The target is a bacterial winged helix-turn-helix transcriptional regulator.

Target sequence: MKVKDNCWCNKQASEEILELESFLKIIADKNRLRIVCFLDKKGETCVCDIFKNLELSQNLTSHHLKKLRDAFLLDERKEGVFVFYSINRREFKKQEDLLRKIILNKK

Starting antibody Fv: VH: QVQLQESGAEVMKPGASVKISCKATGYTFTSDYMEWVKQRPGHGLEWIGEISPDNGKTYYNEKFKGKATFTADTSSNTAYMQLSSLTSEDSAVYYCARAYSLIDYWGQGTTLTVSS VL: DIELTQSPATLSVTPGDSVSLSCRASQSVDYKLHWYQQKSHESPRLLIKYAYLQSSGIPSRFSGSGSGTDFTLSINSVETEDFGMYFCQQGFAAPRTFGGGTKLEIK

Folding the sequences together gives this model.
Amino acid sequence: MKVKDNCWCNKQASEEILELESFLKIIADKNRLRIVCFLDKKGETCVCDIFKNLELSQNLTSHHLKKLRDAFLLDERKEGVFVFYSINRREFKKQEDLLRKIILNKK
Amino acid sequence: QVQLQESGAEVMKPGASVKISCKATGYTFTSDYMEWVKQRPGHGLEWIGEISPDNGKTYYNEKFKGKATFTADTSSNTAYMQLSSLTSEDSAVYYCARAYSLIDYWGQGTTLTVSS
Amino acid sequence: DIELTQSPATLSVTPGDSVSLSCRASQSVDYKLHWYQQKSHESPRLLIKYAYLQSSGIPSRFSGSGSGTDFTLSINSVETEDFGMYFCQQGFAAPRTFGGGTKLEIK
């Protein structure tokens, strides 16, 4: 390894650090983590089942879903009056790869 | 090198539909989002939305829902945007653009003129 | 939607001058603010990504600064090829939005 390629804080890693930081800020909320975890395990789920299973108010659930959706972390599907959400697995894979590259020095 | 080649200029009548193509070369088409942007004088640049070519998932700016429809053909490395029910407000230059985390390459633009 | 306000709308300068272009966001976009240059009859070109990182091949006279809501693009010693439009764009939240642009023109 070259001496110039020391750590992820150097200039070449700055873009990746900034991208990961933004993602981590969005995820760093107890209820948003619970929603993400639920959708990862359950799959595509309607809003009503999300707030019922997590025992959150509808307004609080919608607030967090909007934050996640606006950050491109969820896919949305409307079917009549129902709105369904699922994980944007492409975006989460990208963030997982960034985390592994920056902290775990993998891949 | 990355290149996005859009289809040629179009002149259309109100009420018609048009389909603009964007052929990608020089990178793995399915590795990045394809974004669509509208430009006209007095309105600047407007993000229409994006498509993920690997799974066909889309995200539309609410302003363009019902107006724009995105598709992608991975066998020809070509993205498409269809604009329906054209009006004079749809006259603009339309760009396709590649994005992994941000737009880094733009097509040459497609000029659409809608006139009676 | 996050509104980006660019100022001034037009900036008239002589080659060799140094200038600063402003972009203000209606709410925080962290560092996810990018700058594009568009010369007459051309597609936009990425100049600065993540507020301050130069894109590959961009001359060192272009630099960016800021975070959150207030951002600046600086051009040291403007050259004749620098005249054109400059747009900021936020990638923090959907819908992604652009500023109205600053026209850099010869005095």

All structures here are computed, and every binding outcome is estimated from their interfaces rather than measured.

What does H:S101H/L:A93I do? (H: and L: mark the antibody's heavy and light chains, target residues have no prefix, and each chain is numbered sequentially.) H:S101 in CDR-H3 hydrogen-bonds to K94, and L:A93 in CDR-L3 grazes D70 and F72. The variant is predicted to bind more weakly, so the start remains the reference, the best design so far and the base for the next variant. Histidine trades the K94 bond for packing on E19, possibly a poor exchange, while isoleucine only brushes D70.

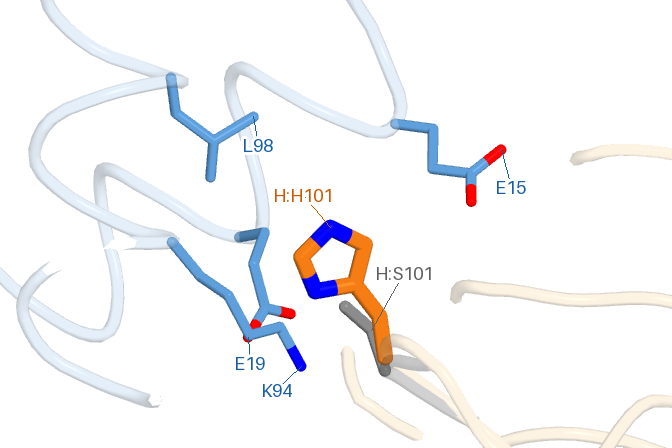
H:S101H with E15, E19, K94 and L98, showing the old side chain in gray, the new in orange and target residues in blue. The close-ups each come from a single predicted structure, whose polar contacts are dashed; only those that persist from model to model count as bonds in the text.

What about H:Y59K/L:A93S, which changes that alanine and a CDR-H2 tyrosine lying against R69 and F72? This pair is predicted to bind more tightly and becomes the reference. Lysine still contacts F72, hydrogen-bonds to the L74 backbone and forms a salt bridge with D75. Serine adds no contacts, so lysine is the likelier contributor, though the pair cannot establish that.

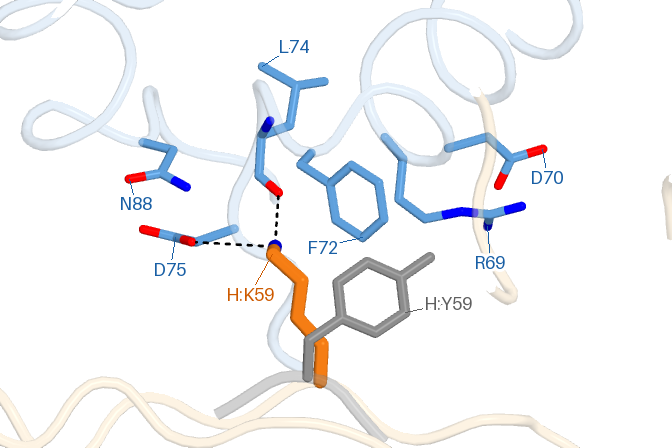
H:Y59K with R69, F72, L74 and D75.

How does L:S93K fare, given that the serine skims D70 and F72? Predicted binding weakens. Lysine forms a salt bridge with D70 but also approaches K66, whose positive charge may outweigh the gain.

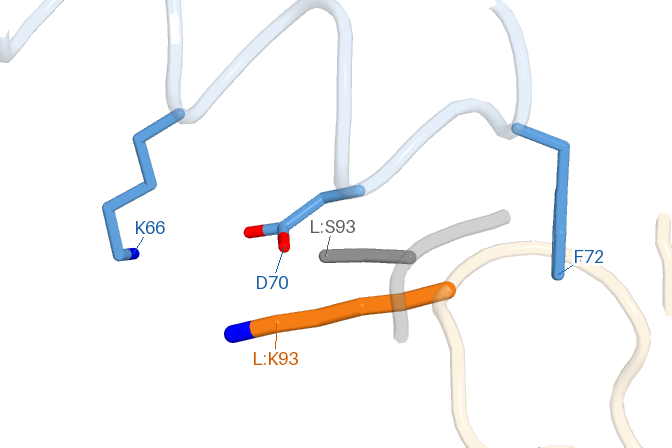
L:S93K with K66, D70 and F72.

What happens with H:S31Q/H:D32Y in CDR-H1? H:S31 hydrogen-bonds to R90 through its backbone, and H:D32 hardly reaches that arginine. Predicted binding is about the same, and the reference stays. Both contacts persist, probably because neither depends much on the side chain.

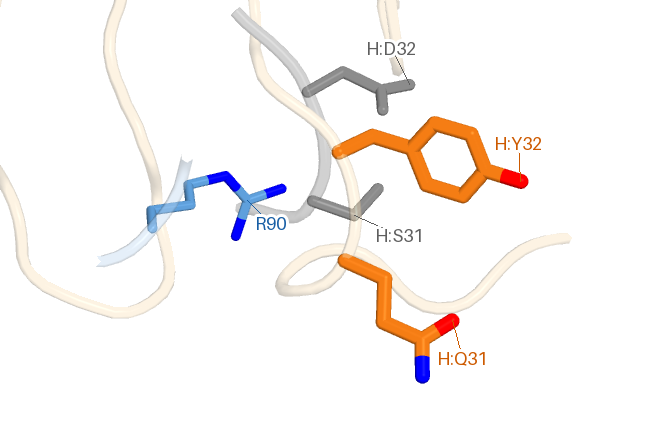
H:S31Q/H:D32Y with R90.

What if H:S101D puts an acid in place of the serine bonded to K94? The variant is predicted to bind much more weakly. Aspartate near lysine looks attractive on paper, but the modelled complex is too uncertain for contacts to explain the result.

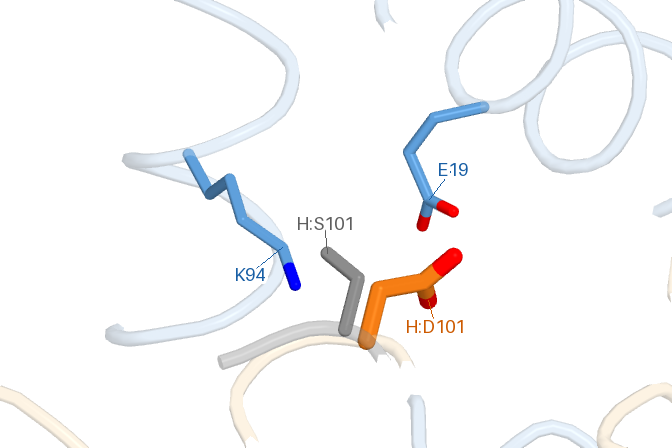
H:S101D laid onto the reference's pose, with E19 and K94.

And H:S101K/L:Y31Q, replacing that serine and a CDR-L1 tyrosine resting on L18? Predicted binding is again much weaker. Lysine pairs with E19, but glutamine scarcely meets L18, and the hydrogen bonds from H:K59 to L74 and H:Y100 to K94 disappear. A long side chain at H:101 may disturb the wider fit.

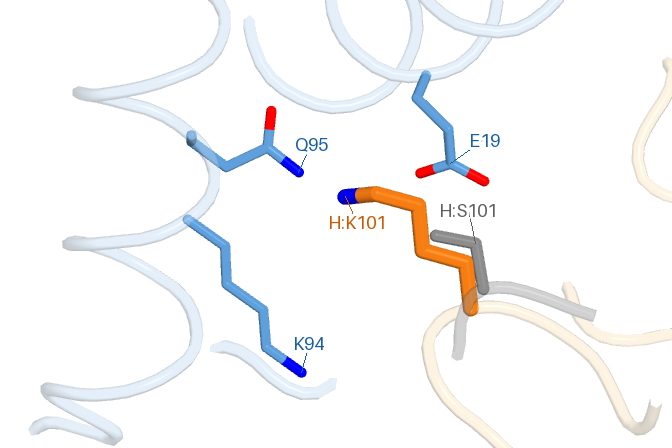
H:S101K with E19, K94 and Q95.

What comes of H:D32W/H:Y100D? H:D32 grazes R90, while H:Y100 in CDR-H3 lies against K94 and bonds to it through its backbone. The pair is predicted to bind more weakly. Tryptophan adds little contact, and aspartate forms a salt bridge with K94 but sits near the acidic E91. That repulsion, along with lost packing and lost salt bridges to R90 and D75, could explain the decline.

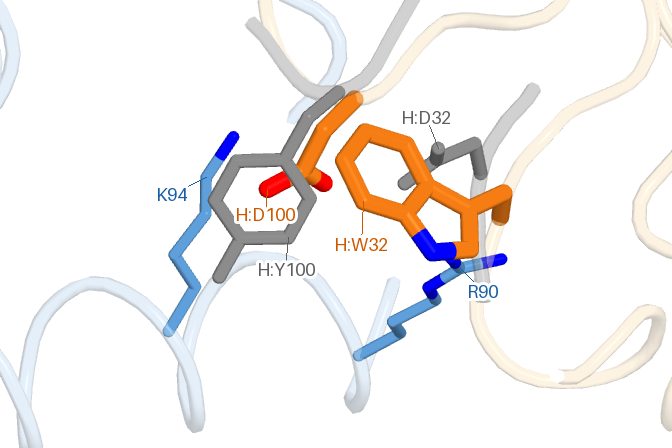
H:D32W/H:Y100D with R90 and K94.

What does removing two CDR-L2 hydroxyls with L:Y50F/L:Y52F do? L:Y50 contacts E15 and L18 and hydrogen-bonds to E19, while L:Y52 covers A13 and L18. Predicted to bind more tightly, this variant is the new reference. Both rings keep their packing, and L:F50 now rests on E19, although the hydroxyl's bond and the H:S101 bond to K94 are gone. Less polar rings may better suit the patch around L18.

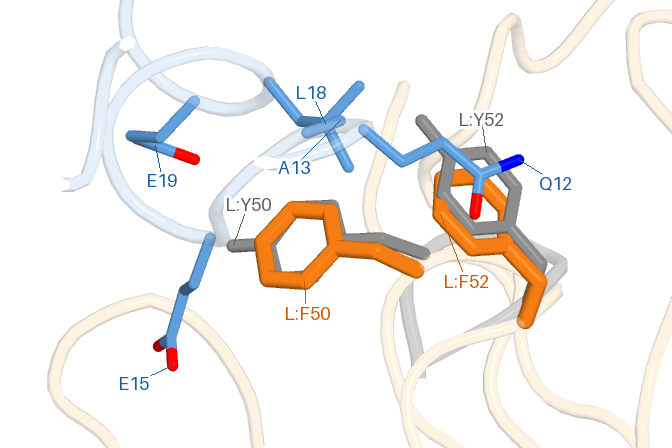
L:Y50F/L:Y52F with A13, E15, L18 and E19.

How about H:S101H/L:F50Q? The serine now only skims E15, E19 and K94, whereas the ring spans E15, L18 and E19. The variant is predicted to bind much more weakly. Histidine hydrogen-bonds to E19, but glutamine retains only L18. Lost ring packing and added bulk at H:101 may both contribute.

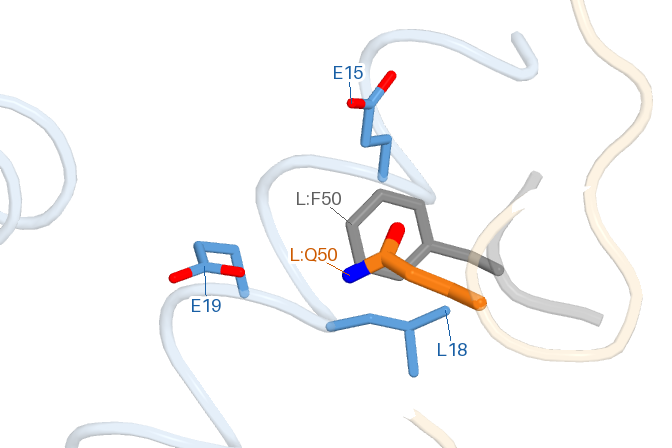
L:F50Q with E15, L18 and E19.

Does H:D32N matter, when the aspartate only brushes R90? It is predicted to bind more tightly and is carried forward. Asparagine has no stable target contact, yet H:Y33 gains a hydrogen bond to the E91 backbone and H:S101 settles against E19. The benefit seems indirect, perhaps a loop adjustment after the charge is removed.

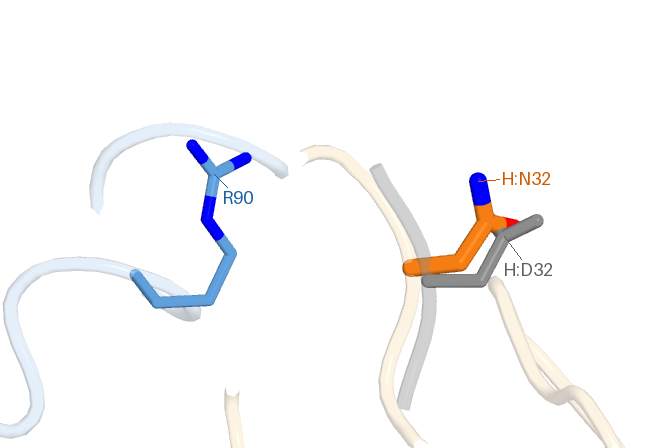
H:D32N with R90.

What follows from H:L102K/L:K32Q? H:L102 in CDR-H3 grazes E15, while L:K32 in CDR-L1 touches S22 and forms a salt bridge with E19. Binding is predicted to weaken. The new lysine pairs with E15 and glutamine hydrogen-bonds to S22, but these apparently do not make up for losing the E19 bridge.

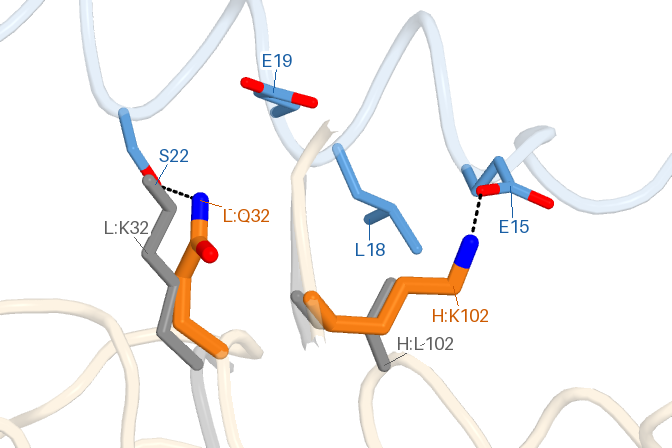
H:L102K/L:K32Q with E15, L18, E19 and S22.

What if H:T58A/H:K59Y restores the CDR-H2 tyrosine? H:T58 has no lasting target contact, while H:K59 engages F72, L74 and D75. This variant is predicted to bind more weakly. Alanine makes no steady contact, and tyrosine returns to R69 and F72 without the bonds to L74 and D75, strengthening the case for lysine.

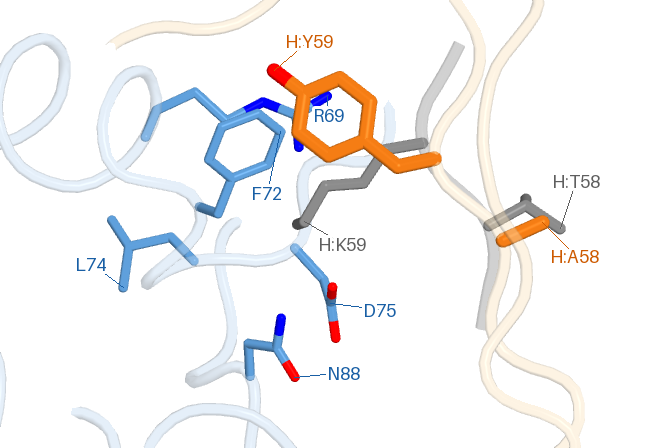
H:T58A/H:K59Y with R69, F72, L74 and D75.

How does H:S52A/L:R96S compare, changing a CDR-H2 serine against R90 and a CDR-L3 arginine against F72? Predicted binding falls sharply. Alanine still meets R90, but the short serine at L:96 loses F72. Uncovering that ring is a plausible cause, though neither mutation is tested alone.

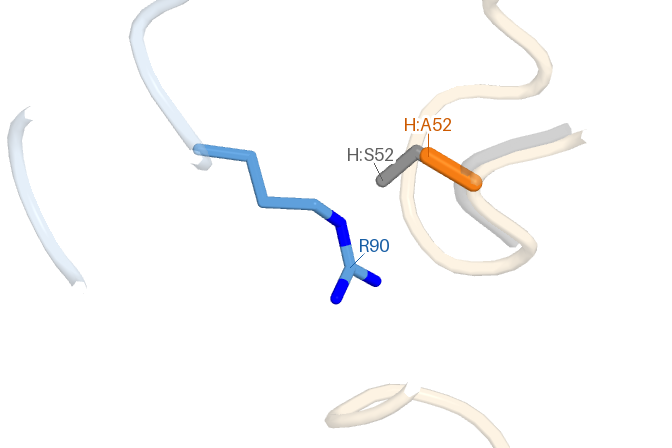
H:S52A with R90.

What about L:Y31K/L:A94M? L:Y31 rests on L18, and L:A94 in CDR-L3 touches D70 and F72, with a backbone-to-backbone hydrogen bond to D70. The pair is predicted to bind more tightly and takes over as the reference. Methionine preserves those contacts and reaches R69, while lysine only grazes L18. The added packing may outweigh what is lost, but the two effects cannot be separated.

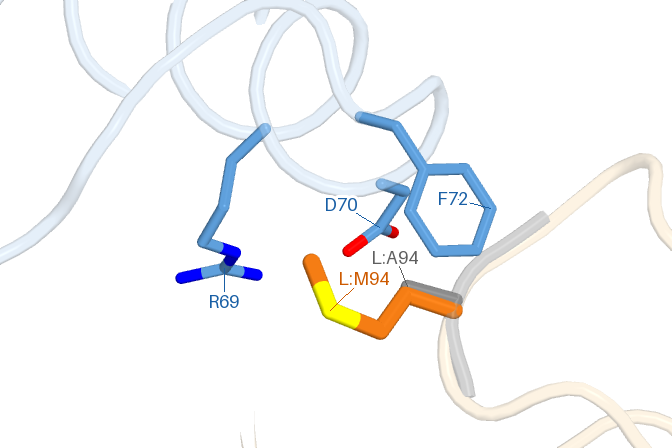
L:A94M with R69, D70 and F72.

Where does H:K57N/L:F50L lead? H:K57 in CDR-H2 lies against D75, and L:F50 covers E15, L18 and E19. The variant is predicted to bind much more weakly. Asparagine hydrogen-bonds to D75 and leucine keeps the ring's partners, so these contacts do not explain the drop. A flat ring at L:50 or a positive charge near D75 may matter.

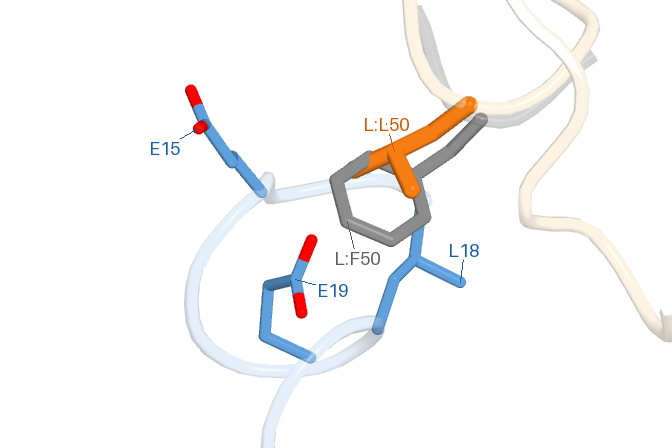
L:F50L with E15, L18 and E19.

What is the effect of H:L102Y/L:L53A? H:L102 hardly meets E15, whereas L:L53 in CDR-L2 nestles against S14, E15 and L18. Much weaker binding is predicted. Tyrosine hydrogen-bonds to E15, but alanine loses the leucine's contacts and L:F50 leaves E19, suggesting that one new bond cannot replace this packing.

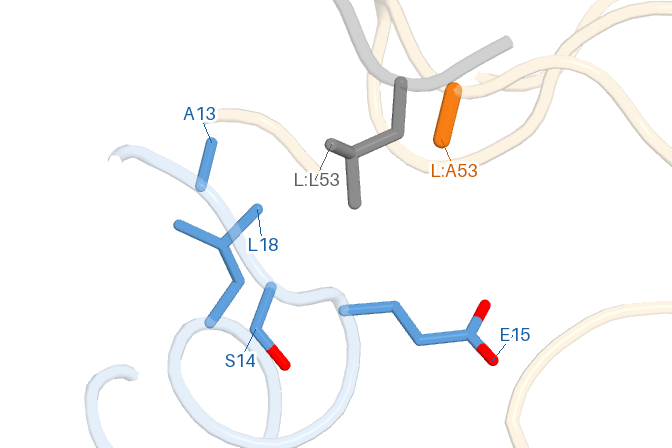
L:L53A with A13, S14, E15 and L18.

And if H:L102Q/L:L53R gives those same two leucine positions long polar side chains? This too is predicted to bind much more weakly. Glutamine only brushes E15, and arginine skims Q12, A13 and L18. Lost L:L53 packing is a likely shared cause, although both variants also change H:102.

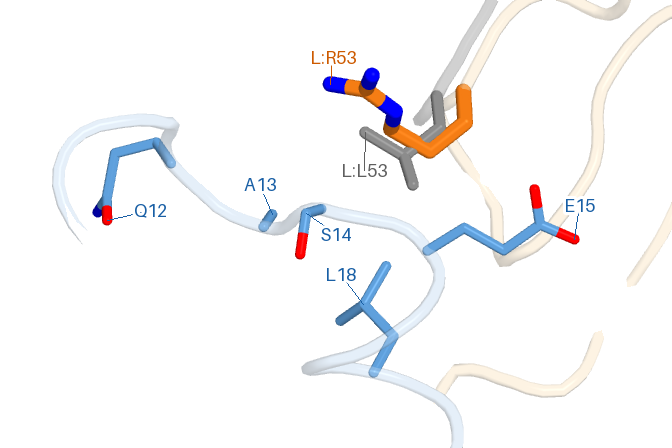
L:L53R with Q12, A13, S14, E15 and L18.

The best design overall carries H:D32N/H:Y59K/L:Y31K/L:Y50F/L:Y52F/L:A93S/L:A94M and is predicted to bind much more tightly than the start, with a confidently modelled interface.

Final sequence: VH: QVQLQESGAEVMKPGASVKISCKATGYTFTSNYMEWVKQRPGHGLEWIGEISPDNGKTKYNEKFKGKATFTADTSSNTAYMQLSSLTSEDSAVYYCARAYSLIDYWGQGTTLTVSS VL: DIELTQSPATLSVTPGDSVSLSCRASQSVDKKLHWYQQKSHESPRLLIKFAFLQSSGIPSRFSGSGSGTDFTLSINSVETEDFGMYFCQQGFSMPRTFGGGTKLEIK

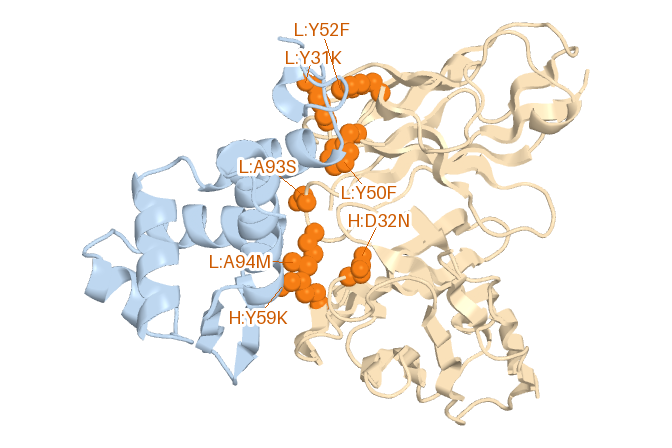
The final complex, with the target in pale blue, the antibody in pale orange and side chains that differ from the start as orange spheres.

Around the target's E15, L18 and E19, the predictions favor a nonpolar cover of phenylalanines at L:50 and L:52 and leucine at L:53, bordered by salt bridges from L:K49 to E15 and L:K32 to E19. Around F72 they favor long side chains: arginine at L:96, methionine at L:94, and lysine at H:59, which also reaches L74 and D75. H:Y33, H:D54 and H:Y100 hold the patch formed by R90, E91 and K94, with neutral asparagine preferred at H:32 and small serine at H:101.

The predictions argue against bulk or charge at H:101, lysine at L:93 beside K66, and giving up the packing of L:F50, L:L53 or L:R96, though much of this evidence comes from paired mutations. A new salt bridge appears to help when it preserves the surrounding fit and stays clear of like charges.